Q: The target is the disulfide bond formation protein DsbA from Streptomyces: MSDSSPARTEAVVLEVWCELQCPDCRTALDDVRALRARYGDRLDVRLRHFPLEKHRHAFAAAQAAEEALEQGKGWPYVEAVLGRVAELDRQGEPFLVEVARELGLDAEEFDTALIDGRHILIVDADQAEGKAIGVTGTPTYVIGGERLDGGKSQEGLRERIEEIADRLLAGQRA

The starting design is a 67-residue minibinder: MSRRERAALEVIEQQAELIPDPEYRRLFEYFAERIRRTGRLPEDPEERRSLARAAMVYRLYKLERVL

A model of the two together, with the target as the first chain:
């Protein structure tokens, strides 16, 4: 009797469909932090863009998040903007550039990135895929093929995500 | 091919018909073939700008089709 090496365990992917003008997505970040703390490298949390049409600045904010990712501070940028949704609501795109400057990003390149179209296709593709798989609001979690709608209530969702993650990780060893 | 390359290819291949201007449609088709062959977005700055401009045109036409 001998145990197999766990060296081939792959990270479980958690997709978080959200947009940066959505206050409920701010609450999702607390769950993401807790999940990352619990699973470490065994959980790969990925942001998927789903800008809601009712939110005037959501598409621009998604482009901003992609530029921040390219400059090496994707999640710090997302967290900073979601922590200040009221400022984004009030100020719009100038606020997006100001957050980049506060984080030490190249603000001139960032400003250009918001207007020259370089991130349109990736944001648009995410939004289209989200619609195709049944995302109707934000945040929405996808893990193990299961879609969990957090837009109306986030009660119990972290626990459900943990159940699925634990099952998937255990299945890699079965 | 990375998520950015797959996303670009998907939009270009599925949505190019939304662009009535044949010059921009041809640009989309050109970039789709390049990405399909190389697995990469263009690295040349001028080509990157051309793709970005075509994406802006596509988005404008997409928004106009919303009732």
């Amino acid at each position: 009797m001998s145990d197999s090496s766990p060296a081939r365990t792959e990270a479980v992917v958690l997709e978080v469909w959200c947009e940066l003008q959505c206050p409920d997505c701010r609450t999702a970040l607390d769950d993401v932090r807790a999940l990352r703390a619990r699973y470490g490298d065994r959980l790969d949390v990925r942001l998927r863009h789903f800008p809601l049409e009712k939110h005037r600045h959501a598409f621009a904010a998604a482009q901003a998040a992609e530029e921040a990712l390219e400059q090496g501070k994707g999640w710090p940028y997302v967290e900073a903007v979601l922590g200040r949704v009221a400022e984004l609501d009030r100020q719009g795109e100038p606020f997006l550039v100001e957050v980049a400057r506060e984080l030490g990003l190249d603000a001139e390149e960032f400003d250009t990135a918001l207007i020259d179209g370089r991130h349109i296709l990736i944001v648009d593709a995410d939004q289209a895929e989200g619609k195709a798989i049944g995302v109707t609001g934000t945040p929405t979690y996808v893990i193990g093929g299961e879609r969990l709608d957090g837009g109306k209530s986030q009660e119990g969702l972290r626990e459900r995500i943990e159940e699925i993650a634990d099952r998937l990780l255990a299945g890699q060893r079965a | 091919m990375s998520r950015r390359e797959r996303a670009a290819l998907e939009v270009i291949e599925q949505q190019a018909e939304l662009i009535p201007d044949p010059e921009y449609r041809r640009l989309f088709e050109y970039f789709a073939e390049r990405i399909r062959r190389t697995g990469r977005l263009p690295e040349d700055p001028e080509e990157r700008r051309s793709l970005a401009r075509a994406a802006m045109v596509y988005r404008l036409y997409k928004l106009e089709r919303v009732l």

How does it sit on the target?

A: All structures and outcomes here are computed predictions, untested by experiment. The binder's first and third helices lie against the target's stretch from Asp116 to Glu129. Binder Val11, Ile12, Ala55 and Tyr58 gather around target Leu121, while binder Arg3, Arg4 and Lys62 form salt bridges with acidic target side chains.

Q: In the first helix, binder Val11 rests on target Leu121 and Ala125. What does Val11Lys do?

A: It gives a large predicted loss, with no reliable placement of the binder. A long, charged side chain probably suits this nonpolar patch poorly.

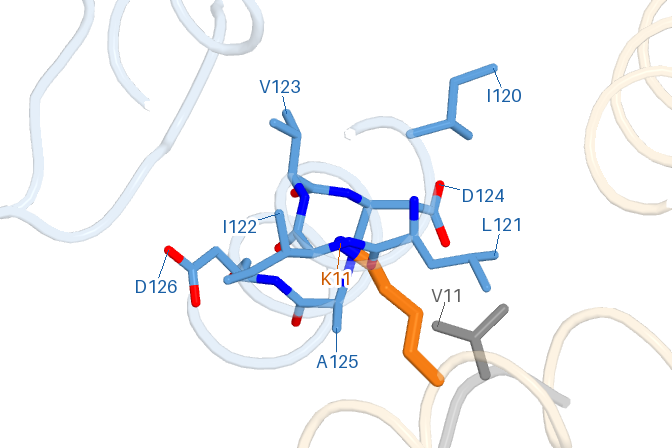
Val11Lys laid onto the earlier pose, with the old side chain gray, the new one orange and target residues Ile120 to Asp126 blue. Throughout, dashed lines are the polar contacts of just the one model drawn; only those that persist from model to model count as bonds in the text.

Q: What about Val11Trp, against the same two target residues?

A: Predicted affinity is far lower, and the pose is uncertain. Tryptophan is hydrophobic, but its rings may need more room than the site offers.

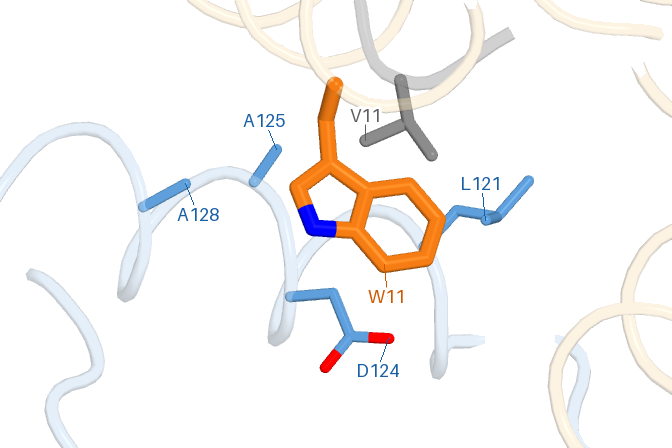
Val11Trp with target Leu121, Asp124, Ala125 and Ala128.

Q: And Val11Leu at that spot?

A: Again there is a large predicted loss and no dependable pose. Leucine adds just one carbon and branches farther out, which suggests that valine's compact shape matters as well as its nonpolar character.

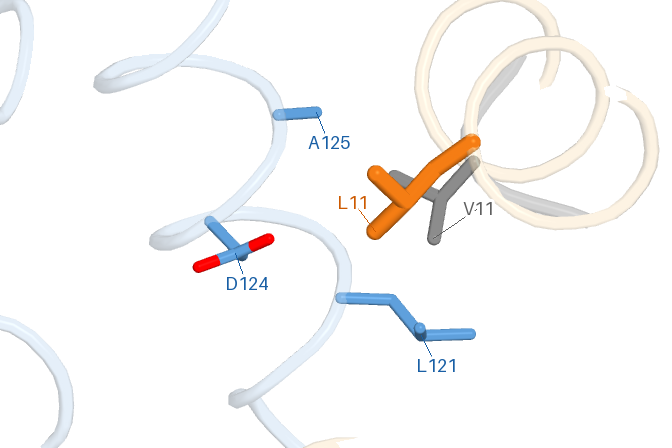
Val11Leu with target Leu121, Asp124 and Ala125.

Q: In the third helix, binder Lys62 forms a salt bridge with target Asp124. How does Lys62Met fare?

A: Predicted affinity is lower, and the binder cannot be placed with confidence. Methionine has similar reach but no charge, so losing the salt bridge is a plausible cause.

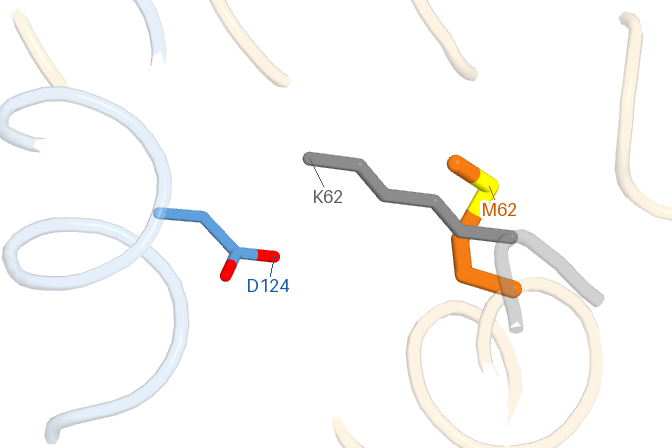
Lys62Met with target Asp124.

Q: Binder Ile12 leans on target Leu121 from the first helix. What follows from Ile12Pro?

A: A large predicted loss follows, leaving the pose unresolved. Proline lacks the backbone hydrogen that helical hydrogen bonding needs, so it probably distorts the helix.

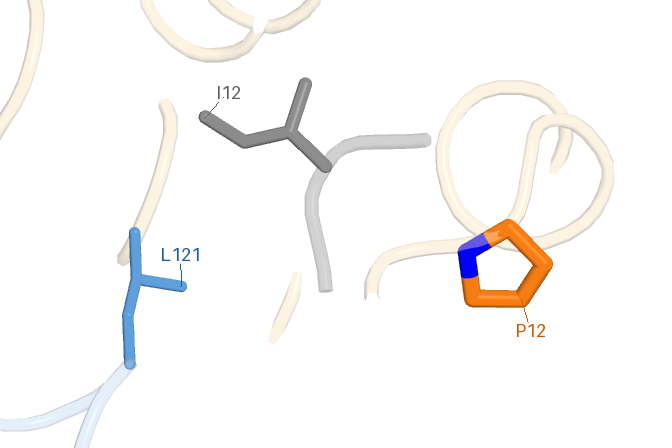
Ile12Pro laid onto the earlier pose, with target Leu121.

Q: Back at binder Val11, on target Leu121 and Ala125, what does Val11Arg give?

A: Predicted affinity is much lower, with no trustworthy pose. All four replacements are bigger than valine, so crowding is the simplest shared explanation. The starting design remains the baseline.

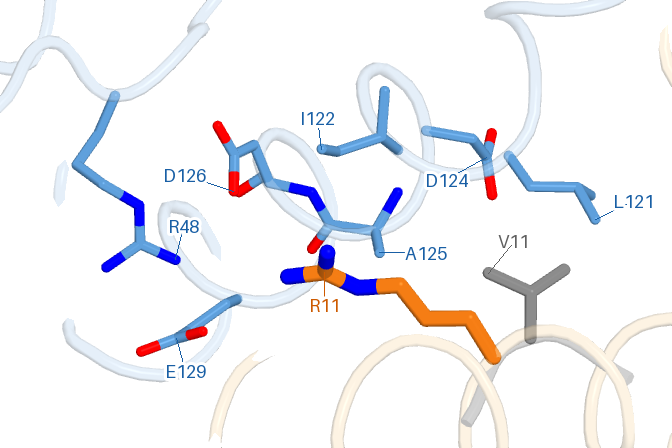
Val11Arg laid onto the earlier pose, with target residues including Leu121, Asp124 and Ala125.

Q: Binder Glu10, in the first helix, lies near target Glu129. What happens with Glu10Tyr?

A: This step brings a predicted gain and becomes the baseline. Tyr10 lies against target Ala125 and Ala128, and binder Val11 picks up contact with target Asp124. Relieving repulsion between negative charges and covering two small nonpolar residues may both contribute.

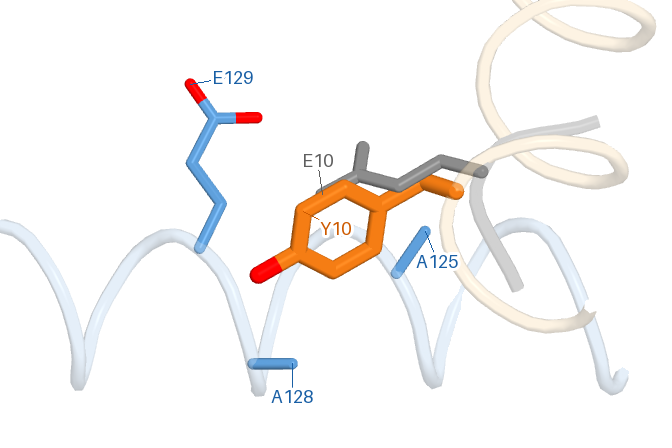
Glu10Tyr with target Ala125, Ala128 and Glu129.

Q: Nearby, binder Ala8 only grazes target Leu121. What is the effect of Ala8Gly?

A: The predicted loss is large. Gly8 still brushes Leu121, but binder Val11 loses its contact with target Asp124. Glycine's flexibility may weaken the helix that holds these side chains in position.

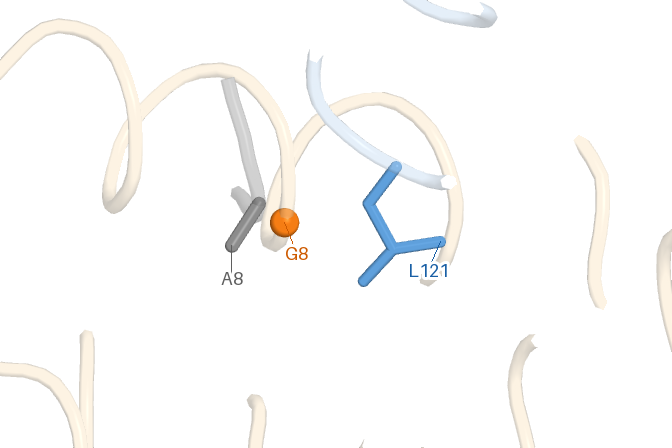
Ala8Gly with target Leu121.

Q: Binder Leu51 meets target Leu121 from the third helix. How does Leu51Val compare?

A: Its predicted affinity is far below the baseline's. The shorter valine scarcely reaches Leu121, and binder Val11 again parts from target Asp124. Leucine's length probably helps close the hydrophobic cluster.

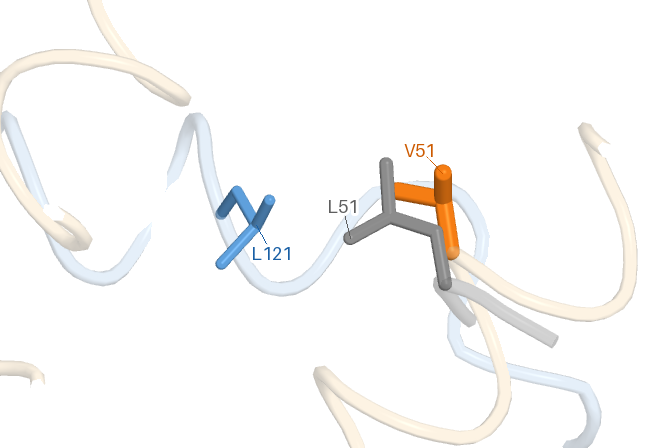
Leu51Val with target Leu121.

Q: Next door, binder Ala52 sits against Gly117 in a target loop. What does Ala52His do?

A: Predicted affinity is higher, so this substitution joins Glu10Tyr in the baseline. His52 touches both Gly117 and Arg118 of the target. Covering more of the loop may be what helps, although binder Leu51 loses its contact with target Leu121 in this model.

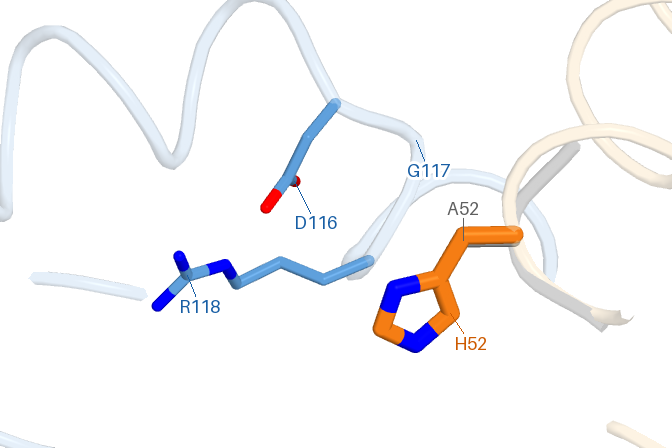
Ala52His with target Asp116, Gly117 and Arg118.

Q: Early in the first helix, binder Arg4 pairs with target Glu66 and Glu70, hydrogen-bonds to His119 and the Arg118 backbone, and touches Ile122. What about Arg4Glu?

A: That is a predicted loss. Glu4 keeps only the Ile122 contact, and binder Arg3 comes away from that residue, though binder Leu51 regains target Leu121. Reversing the charge probably turns attraction to the acidic patch into repulsion.

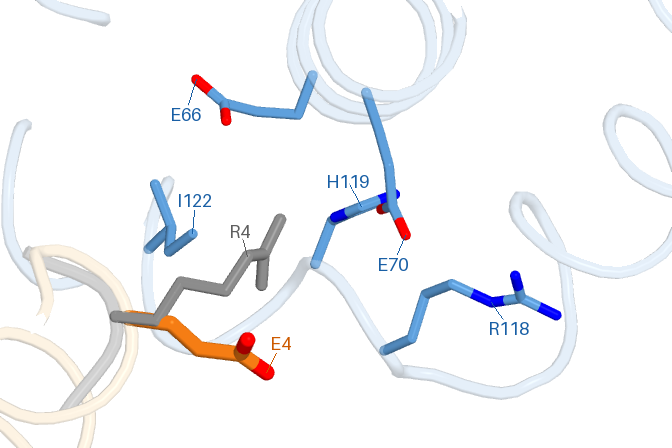
Arg4Glu with target Glu66, Glu70, Arg118, His119 and Ile122.

Q: One turn along, binder Ala7 also touches target Ile122. What comes of Ala7Trp?

A: A predicted gain makes it part of the baseline. The pose shifts, and Trp7 spreads over target Ala125, Ala128, Glu129 and Ala132. Binder Arg3 leaves target Glu66, Asp126 and Ile122 for salt bridges with Glu15 and Glu129. The small alanines seem to leave room for a broad ring, though the rearrangement may contribute too.

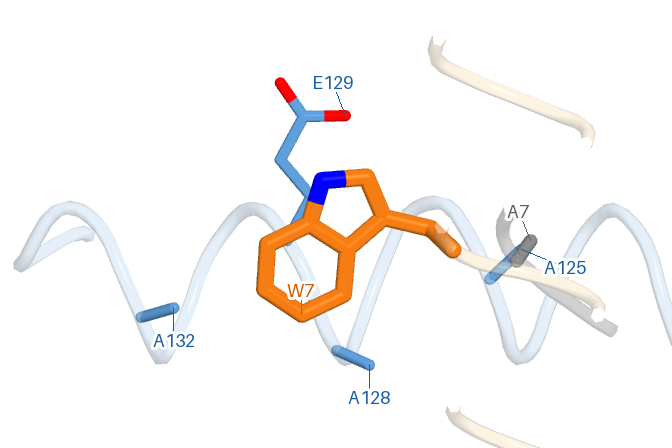
Ala7Trp with the old binder laid onto the new pose, showing target Ala125, Ala128, Glu129 and Ala132.

Q: In this pose, binder Arg4 pairs with target Glu66 and Asp126, touches Ile122 and lies near the positive Arg48. How does Arg4Ala fare?

A: Predicted affinity is far lower. Ala4 makes no lasting target contact, and the pose moves again, with binder Arg3 trading target Glu15 for Glu66. Both substitutions at position 4 remove its salt bridges, suggesting that arginine anchors this end of the helix.

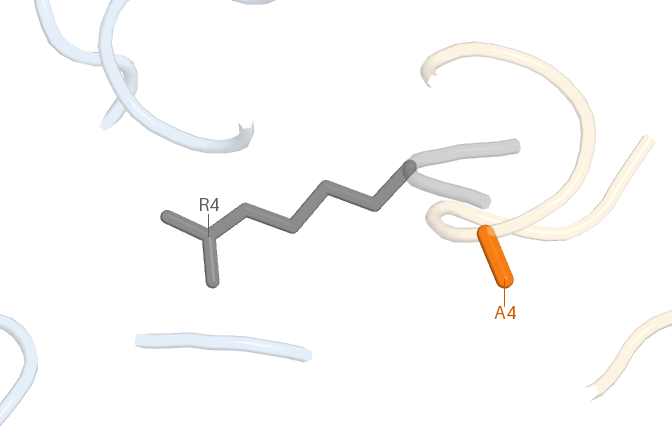
Arg4Ala with the old binder laid onto the new pose and no target residue near enough to draw.

Q: Binder Ala55, in the third helix, now rests on target Ile120. What does Ala55Met change?

A: Predicted affinity is essentially unchanged, so the baseline keeps alanine. Met55 reaches target Ile120 and Leu121, but binder Met56 loses Ile120, and the two effects may cancel.

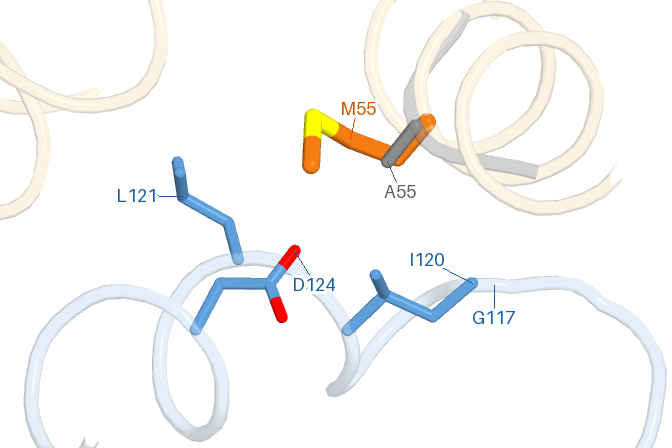
Ala55Met with target Gly117, Ile120, Leu121 and Asp124.

Q: Leu41, in a binder loop, makes only glancing contact with target Leu121 and Ile122. What about Leu41Lys?

A: The step yields a large predicted loss. Lys41 just skims Ile122, while binder Ala8 and Val11 lose target Leu121 and binder Ala55 gains it. Leu41's own contacts hardly explain so much; it may support the binder's packing behind the interface.

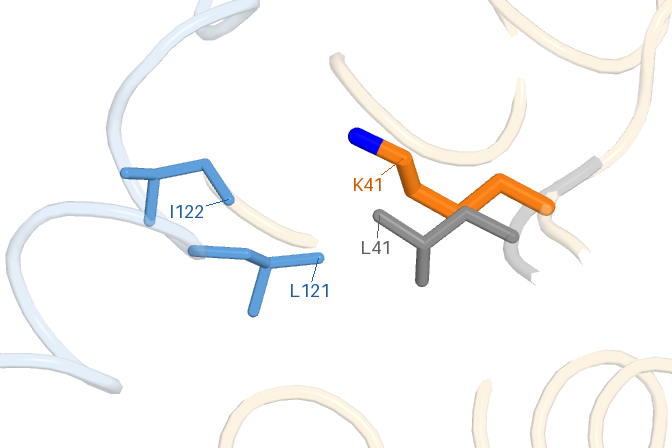
Leu41Lys with target Leu121 and Ile122.

Q: Which design comes out best overall?

A: Ala7Trp/Glu10Tyr/Ala52His does, with a confidently modelled interface and a large predicted gain over the start. Its sequence is: MSRRERWALYVIEQQAELIPDPEYRRLFEYFAERIRRTGRLPEDPEERRSLHRAAMVYRLYKLERVL

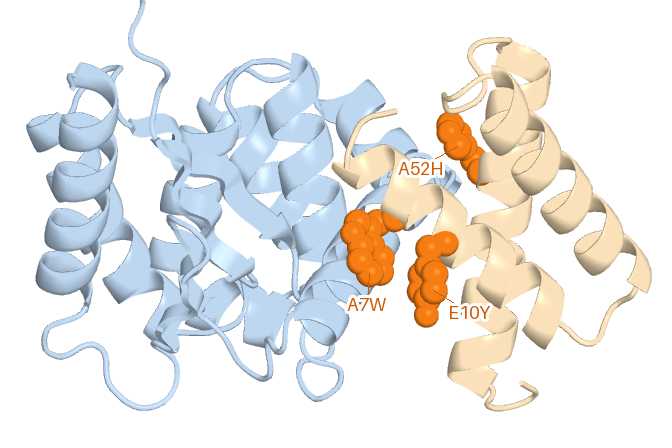
The final complex, with the target pale blue, the binder pale orange and the Ala7Trp/Glu10Tyr/Ala52His side chains as orange spheres.

Q: What does this target want from a binder?

A: The predictions favor a closely fitted nonpolar cluster around target Leu121, built from binder Ala8, Val11, Ile12 and Leu51, with Ala55 and Met56 covering target Ile120. Larger rings suit the flanks: binder Trp7 and Tyr10 on the target's alanine-rich helix face, and His52 against its loop. Arginines at binder positions 3 and 4 complement the acidic target residues nearby.

The predictions argue against enlarging binder Val11, shortening Leu51, putting glycine at position 8 or proline at 12, making Leu41 a lysine, or removing Arg4's positive charge. Lys62 also appears worth keeping, though that evidence comes only from the starting pose.